Designing a minibinder against an Acidocella needle protein co-chaperone

The target is an EscE/YscE/SsaE family co-chaperone for the type III secretion needle protein of Acidocella, or possibly one domain of it.

Target sequence: MDLNEALEADWIKIRAILKDQLKSLAQEKHPPVAGQSAEAAHAQAVERAHRLIAECESIITIYSRRA

Starting binder, 93 residues: MEEEDIEEEFIRILERLLRRSEDAELVLIFERSFLAIFDVLDNLFFKTNNSTDSRSKRKYKNNFEQVKKKFLRNFQLFLELEEEEEEEEEEEQ

In silico complex, binder last:
């Protein structure tokens, strides 16, 4: 297996984990827990997951081009 | 020992590849990839530690272990590449 193909496959799986994290965050949209810090932490987690997914997609594209 | 030791070893390996590799793009993408994996692990570690719901905590911990496996595999592949290059440049200089 080519090194670029192996790394691409791993990053695709990492992206899938992050996308599943986003899905889980959306399903937790009813935390009855009061507190602005909890809501802010949730929004920050969503934003971070989006950034990491974008990074994964960029890395996947590079490895795919090189394969 | 895990985070600090792994980071130091990665930096050392990366410096050697930057000095020797003719494929600068590969070296840079390895560095970028490694930093991104570390960032993903940090994200999942943070979620695991800050979750109070046991079901969510278990889910994030499982995700962390899956990414950790990918991290270790990527690191092992990188070490094998360095080992092959080191063998070819057996002598100094």
């Amino acid at each position: 297996m080519d090194l670029n193909e192996a790394l691409e496959a791993d990053w695709i799986k990492i992206r899938a984990i992050l996308k599943d994290q986003l899905k889980s965050l959306a399903q937790e949209k009813h935390p009855p827990v009061a507190g602005q810090s909890a809501e802010a932490a949730h929004a920050q987690a969503v934003e971070r997951a989006h950034r990491l997914i974008a990074e994964c997609e960029s890395i996947i594209t590079i490895y795919s081009r090189r394969a | 020992m895990e985070e600090e030791d792994i980071e130091e070893e990665f930096i050392r390996i990366l410096e050697r590849l930057l000095r020797r590799s003719e494929d600068a793009e590969l070296v840079l993408i390895f560095e970028r990839s490694f930093l991104a994996i570390f960032d993903v692990l940090d994200n999942l570690f943070f979620k695991t530690n800050n979750s109070t719901d046991s079901r969510s905590k278990r889910k994030y911990k499982n995700n962390f272990e899956q990414v950790k496996k990918k991290f270790l595999r990527n690191f092992q592949l990188f070490l094998e590449l360095e080992e092959e290059e080191e063998e070819e440049e057996e002598e100094e200089q």

The site is mostly helical. The target's Leu7, Trp11, Ile14, Leu18, Leu52 and Ile59 offer a greasy surface, bordered by charged residues such as Asp10, Arg48, Glu55 and Arg66. The binder meets it with its second and third helices. All structures and binding effects here are computed, with nothing measured. Each round swaps binder residues in the baseline, the best design so far.

Round 1 tries isoleucine in place of Leu26, threonine in place of Ala36, valine in place of Ser56 and methionine in place of Arg73. The predicted consequence is essentially preserved binding. The larger Thr36 keeps the target's Trp11 and also reaches its Ile59, while Met73 gives up a salt bridge to the target's Asp10. Gains and losses may cancel, and the baseline stays.

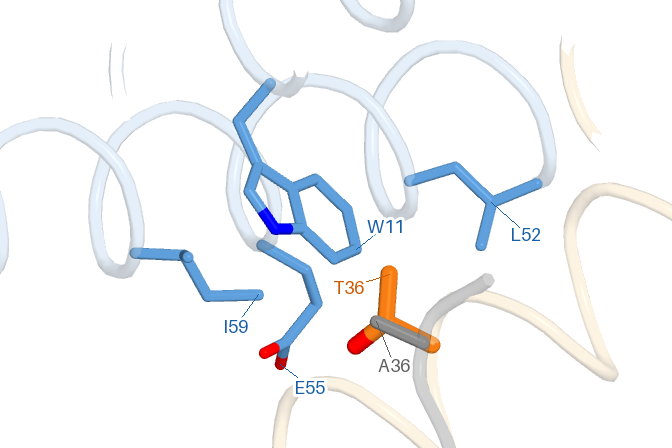
Threonine in place of Ala36 near the target's Trp11, Leu52, Glu55 and Ile59, with old side chains gray, new ones orange and target residues blue in all close-ups. The close-ups each come from a single predicted structure, whose polar contacts are dashed; the text counts only contacts that most of the models share.

Round 2 puts arginine in place of Glu25, asparagine in place of Asp42, arginine in place of Asn43 and glutamine in place of Leu81. After these swaps, predicted affinity is far lower, with no reliable placement of the binder. Glu25 normally pairs with the target's Arg65 and Arg66, and Asp42 with its Arg48. Removing both acids and adding positive charge nearby probably turns attraction into repulsion.

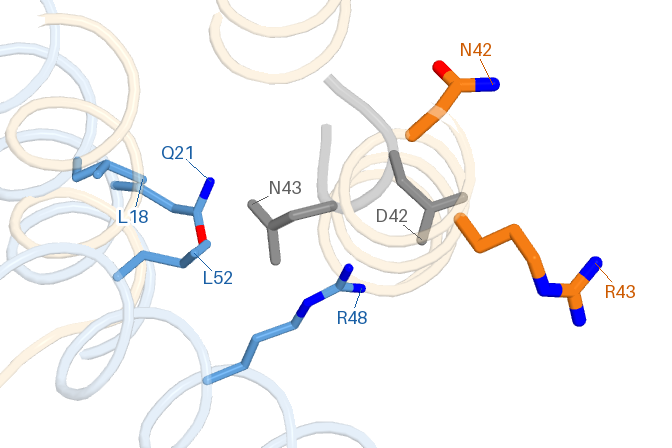
Arginine in place of Asn43 and asparagine in place of Asp42, laid onto the baseline pose near the target's Leu18, Gln21, Arg48 and Leu52.

Round 3 brings glutamine in place of Asp23, phenylalanine in place of Leu26, tyrosine in place of Arg32 and serine in place of Asp39. For this variant, the modelled interface binds far worse, and its geometry is uncertain. The baseline's Asp23, Arg32 and Asp39 form salt bridges with the target's Arg66, Glu55 and Arg48 respectively. Neutral replacements cannot do that, though no single swap can be blamed.

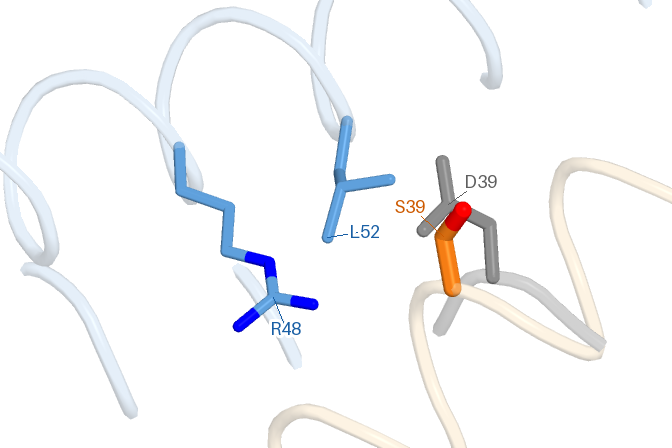
Serine in place of Asp39, with the target's Arg48 and Leu52.

Round 4 tries only lysine in place of Glu25, and binding drops, per the model. No dependable structure emerges, but a positive side chain plausibly suits the target's Arg65 and Arg66 poorly compared with the acid it replaces.

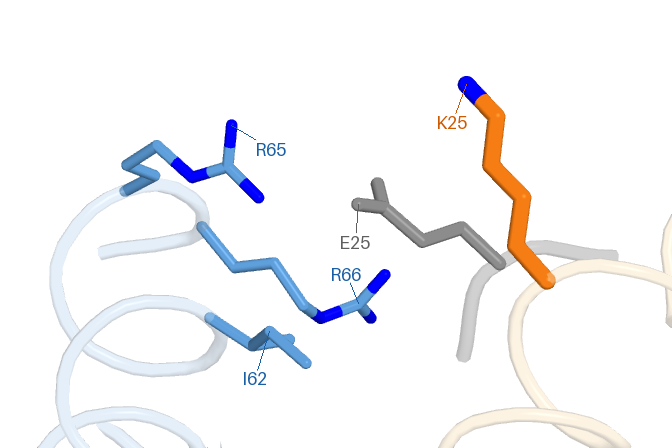
Lysine in place of Glu25, with the target's Ile62, Arg65 and Arg66.

In round 5, with tryptophan in place of Glu25, computed affinity declines, and the pose is again unresolved. Tryptophan is uncharged, so repulsion cannot explain both results. The shared loss is the acid that pairs with the target's arginines.

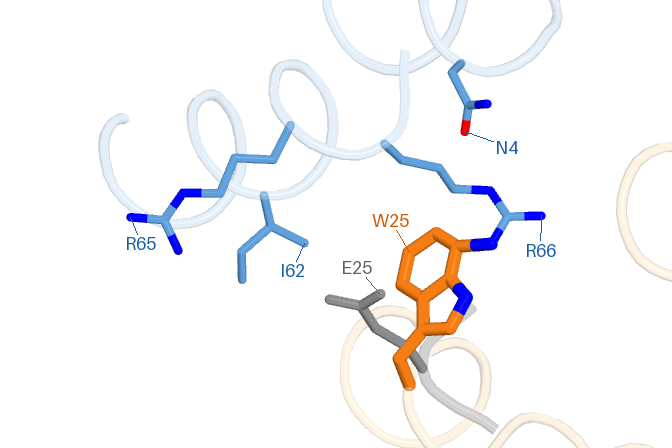
Tryptophan in place of Glu25, with the target's Asn4, Ile62, Arg65 and Arg66.

Round 6 combines tyrosine in place of Phe30, leucine in place of Lys59, alanine in place of Asn63 and glutamate in place of Lys70. The expected consequence is weakened binding, with no trustworthy pose to inspect. In the baseline, Phe30 rests against the target's Leu7, Lys59 pairs with its Asp20, and Lys70 lies along its Asp10, Lys13 and Ile14. An acid beside that aspartate is one possible cost.

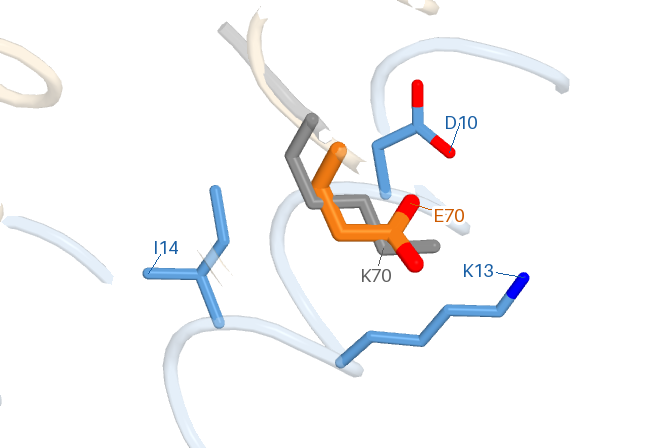
Glutamate in place of Lys70, with the target's Asp10, Lys13 and Ile14.

Round 7 uses valine in place of Ser33, phenylalanine in place of Ile37, arginine in place of Lys59 and methionine in place of Asn63. Afterward, predicted affinity is lower. Phe37 keeps the same partners and Arg59 adds a hydrogen bond to the target's Ser24, but Val33 cannot make serine's hydrogen bond to the target's Tyr63. The binder's Glu25 also loses the target's Arg65, so extra bulk may be shifting the second helix.

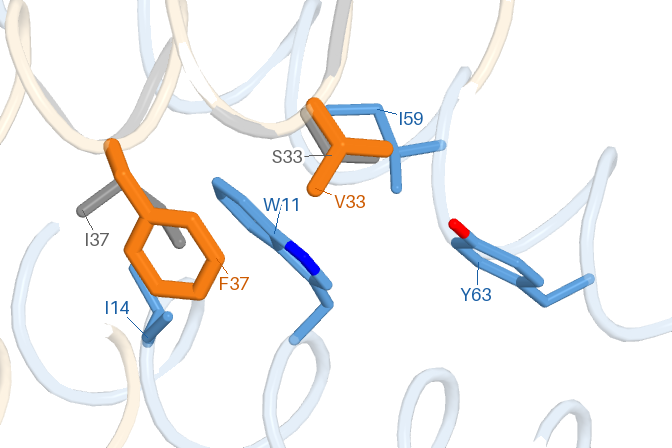
Valine in place of Ser33 and phenylalanine in place of Ile37, with the target's Trp11, Ile14, Ile59 and Tyr63.

For round 8's variant, methionine in place of Tyr60, the interface is predicted to bind far worse, and the binder cannot be placed with confidence. Tyr60 only grazes the target's Gln21 and Glu28, so its contacts do not explain so large an effect.

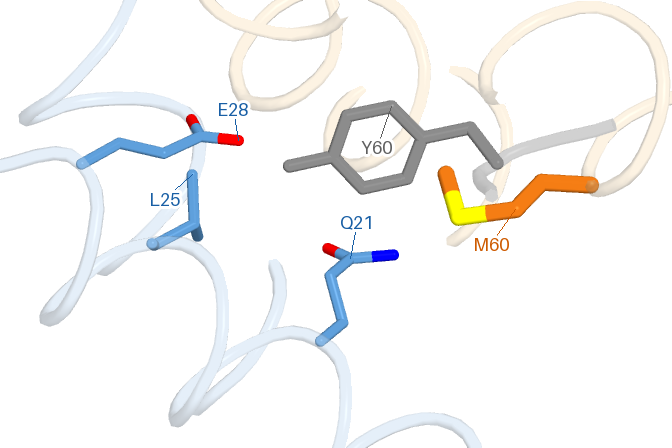
Methionine in place of Tyr60, laid onto the baseline pose near the target's Gln21, Leu25 and Glu28.

Round 9 tries glutamine in place of Glu25, leucine in place of Ile29, isoleucine in place of Phe30 and serine in place of Val40. Modelled binding drops sharply, leaving the pose in doubt. Val40 sits against the target's Ile14, Leu18 and Leu52, a poor setting for a small polar group. Losing the acid at 25 and reshaping the contact between Ile29 and the target's Ile59, Ile62 and Tyr63 may also contribute.

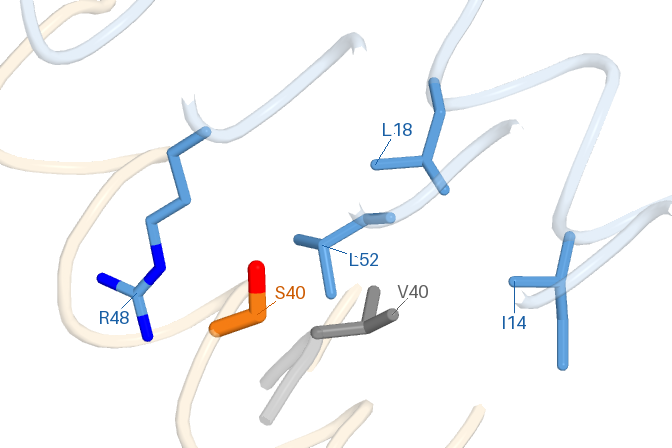
Serine in place of Val40, laid onto the baseline pose near the target's Ile14, Leu18, Arg48 and Leu52.

In round 10, with histidine in place of Arg73, predicted affinity improves. A hydrogen bond replaces the salt bridge to the target's Asp10, and the binder's Gln66 gains one to the target's Lys13. Perhaps the compact ring fits this edge better while keeping a polar link that round 1's methionine lacks. This becomes the baseline.

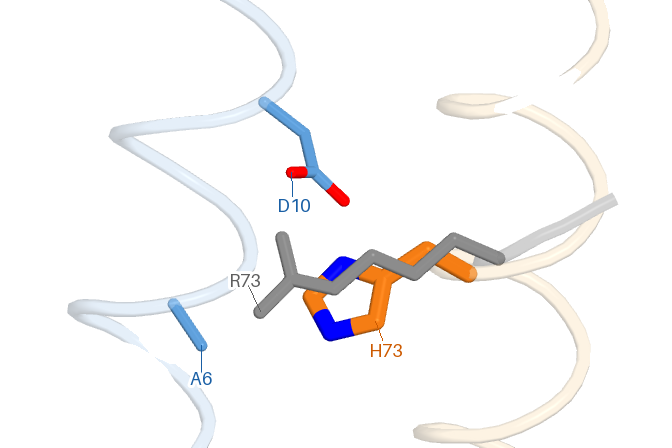
Histidine in place of Arg73, with the target's Ala6 and Asp10.

Round 11 pairs phenylalanine in place of Asn43 with arginine in place of Asn63. The computed consequence is strengthened binding. Phe43 gives up a hydrogen bond to the target's Gln21 but spreads across its Leu18, Ala45, Ala49 and Leu52, a hydrophobic patch well suited to a ring. Arg63 now hydrogen bonds to the target's Gln21, Ser24 and Asp20 backbone, although Lys59 loses its salt bridge. Either swap could drive the gain, and both carry forward.

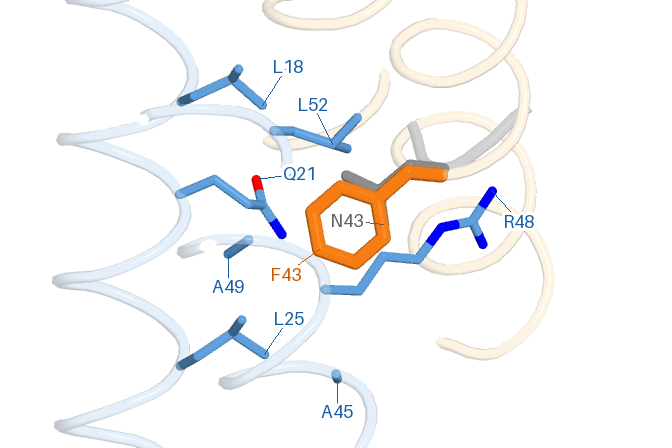
Phenylalanine in place of Asn43, with the target's Leu18, Gln21, Leu25, Ala45, Arg48, Ala49 and Leu52.

Round 12 introduces isoleucine in place of Val40, glutamine in place of Lys47, phenylalanine in place of Ser56 and lysine in place of Glu80. After these swaps, expected affinity is higher. Ile40 stays against the target's Leu18 and Leu52, and Phe56 covers its Ser24, Gln27 and Glu28, where serine had no lasting contact. Gln47 surrenders a salt bridge to that glutamate, which the binder's Ser51 and Tyr60 now engage. The wider coverage may outweigh the loss, and all four swaps join the baseline.

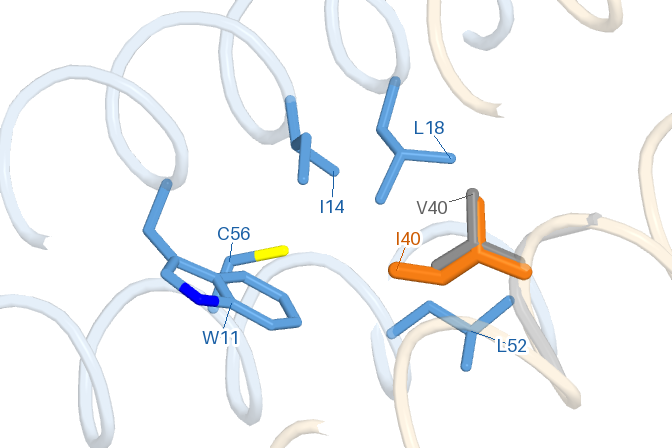
Isoleucine in place of Val40, with the target's Trp11, Ile14, Leu18, Leu52 and Cys56.

Round 13 has valine in place of both Leu17 and Lys59, methionine in place of Leu77 and phenylalanine in place of Leu81. For this variant, the modelled interface binds better. Neither valine holds a target contact, Met77 retains only the target's Leu7, and Phe81 merely brushes its Leu3. The gain may be indirect, since the binder's Leu26 and Phe30 now meet those leucines and Asn74 hydrogen bonds to the target's Trp11. All four swaps are kept.

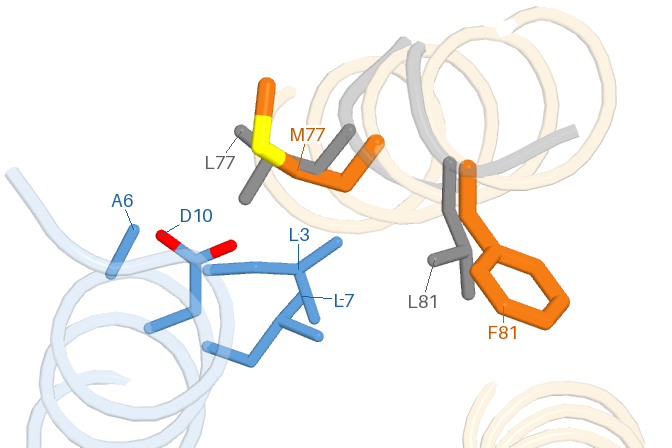
Methionine in place of Leu77 and phenylalanine in place of Leu81, with the target's Leu3, Ala6, Leu7 and Asp10.

Round 14 tries leucine in place of Ser33, leucine in place of Phe46, glutamine in place of Asn74 and tyrosine in place of Phe81. Binding falls steeply, per the model. As in round 7, position 33 loses its hydrogen bond to the target's Tyr63. The longer Gln74 bonds to the target's Leu7 backbone instead of Asp10, and Ile37 parts from the target's Ile14. Crowding around the target's Trp11 is a plausible cause, and the baseline stands.

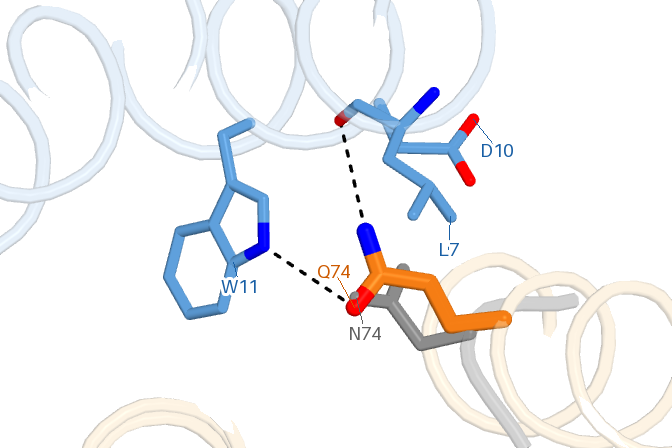
Glutamine in place of Asn74, with the target's Leu7, Asp10 and Trp11.

Round 15 puts leucine in place of Glu25, proline in place of Ser51, serine in place of Gln66 and histidine in place of Phe81. For this variant, predicted affinity declines greatly. Leu25 cannot form the salt bridge to the target's Arg66, Pro51 loses the hydrogen bond to its Glu28, and Ser66 hardly reaches its Ile17. Weakening both ends of the interface probably adds up.

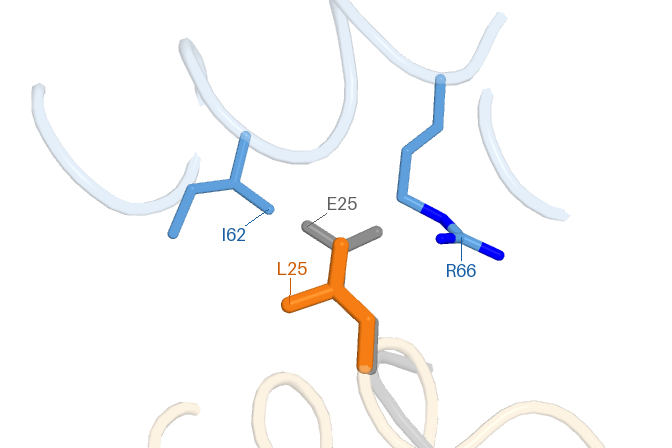
Leucine in place of Glu25, with the target's Ile62 and Arg66.

Round 16 combines threonine in place of Ser51 with leucine in place of Lys70. The predicted consequence is weakened binding. Thr51 preserves the hydrogen bond to the target's Glu28. Leu70 keeps lysine's neighbors but loses the salt bridge it has by now formed with the target's Asp10, and Asn74 lets go of the target's Trp11. The missing positive charge is the likelier cause, consistent with round 6, though neither round isolates it.

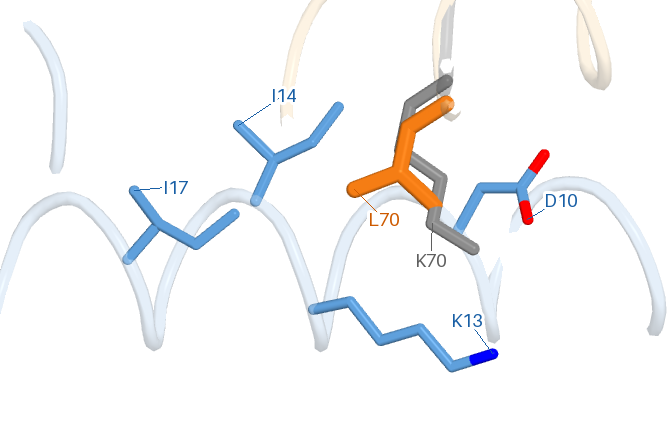
Leucine in place of Lys70, with the target's Asp10, Lys13, Ile14 and Ile17.

The best design overall comes from round 13 and carries the swaps of rounds 10 through 13. It is predicted to bind far better than the start, with a confidently modelled interface.

Final binder: MEEEDIEEEFIRILERVLRRSEDAELVLIFERSFLAIFDILDFLFFQTNNSTDSRFKRVYKNRFEQVKKKFLHNFQMFLKFEEEEEEEEEEEQ

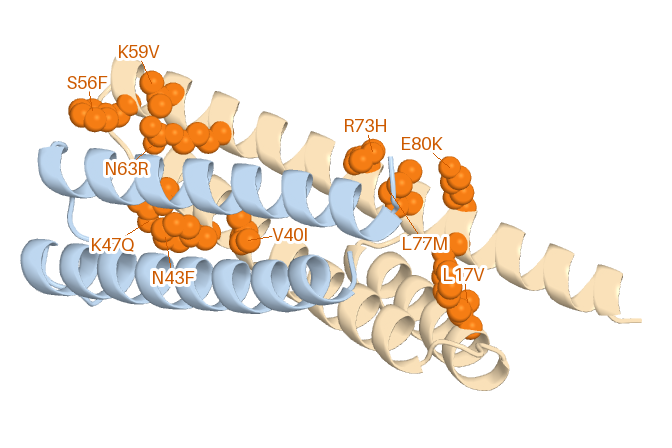
The whole final complex, with the target pale blue, the binder pale orange and side chains that differ from the start as orange spheres.

For this target, the predictions favor a hydrophobic center, with the binder's Ile29, Phe30, Ile37, Ile40 and Phe43 covering the greasy surface and Phe56 extending coverage toward the target's Glu28. Small polar residues suit positions 33 and 74, where serine and asparagine hydrogen bond to the target's Tyr63 and Trp11.

Around that center, they favor complementary charges: acids at binder positions 23 and 25 for the target's Arg66, acids at 39 and 42 for its Arg48, Arg32 for its Glu55, and Lys70 for its Asp10. The binder's His73, Arg63 and Ser51 supply hydrogen bonds to the target's Asp10, Gln21 and Glu28 respectively.

Single swaps give the clearest guidance, favoring Glu25, Tyr60 and His73. The grouped swaps argue more tentatively against neutralizing the other paired charges, putting a larger hydrophobic residue at 33, making 40 small and polar, or placing positive charge opposite the target's arginines.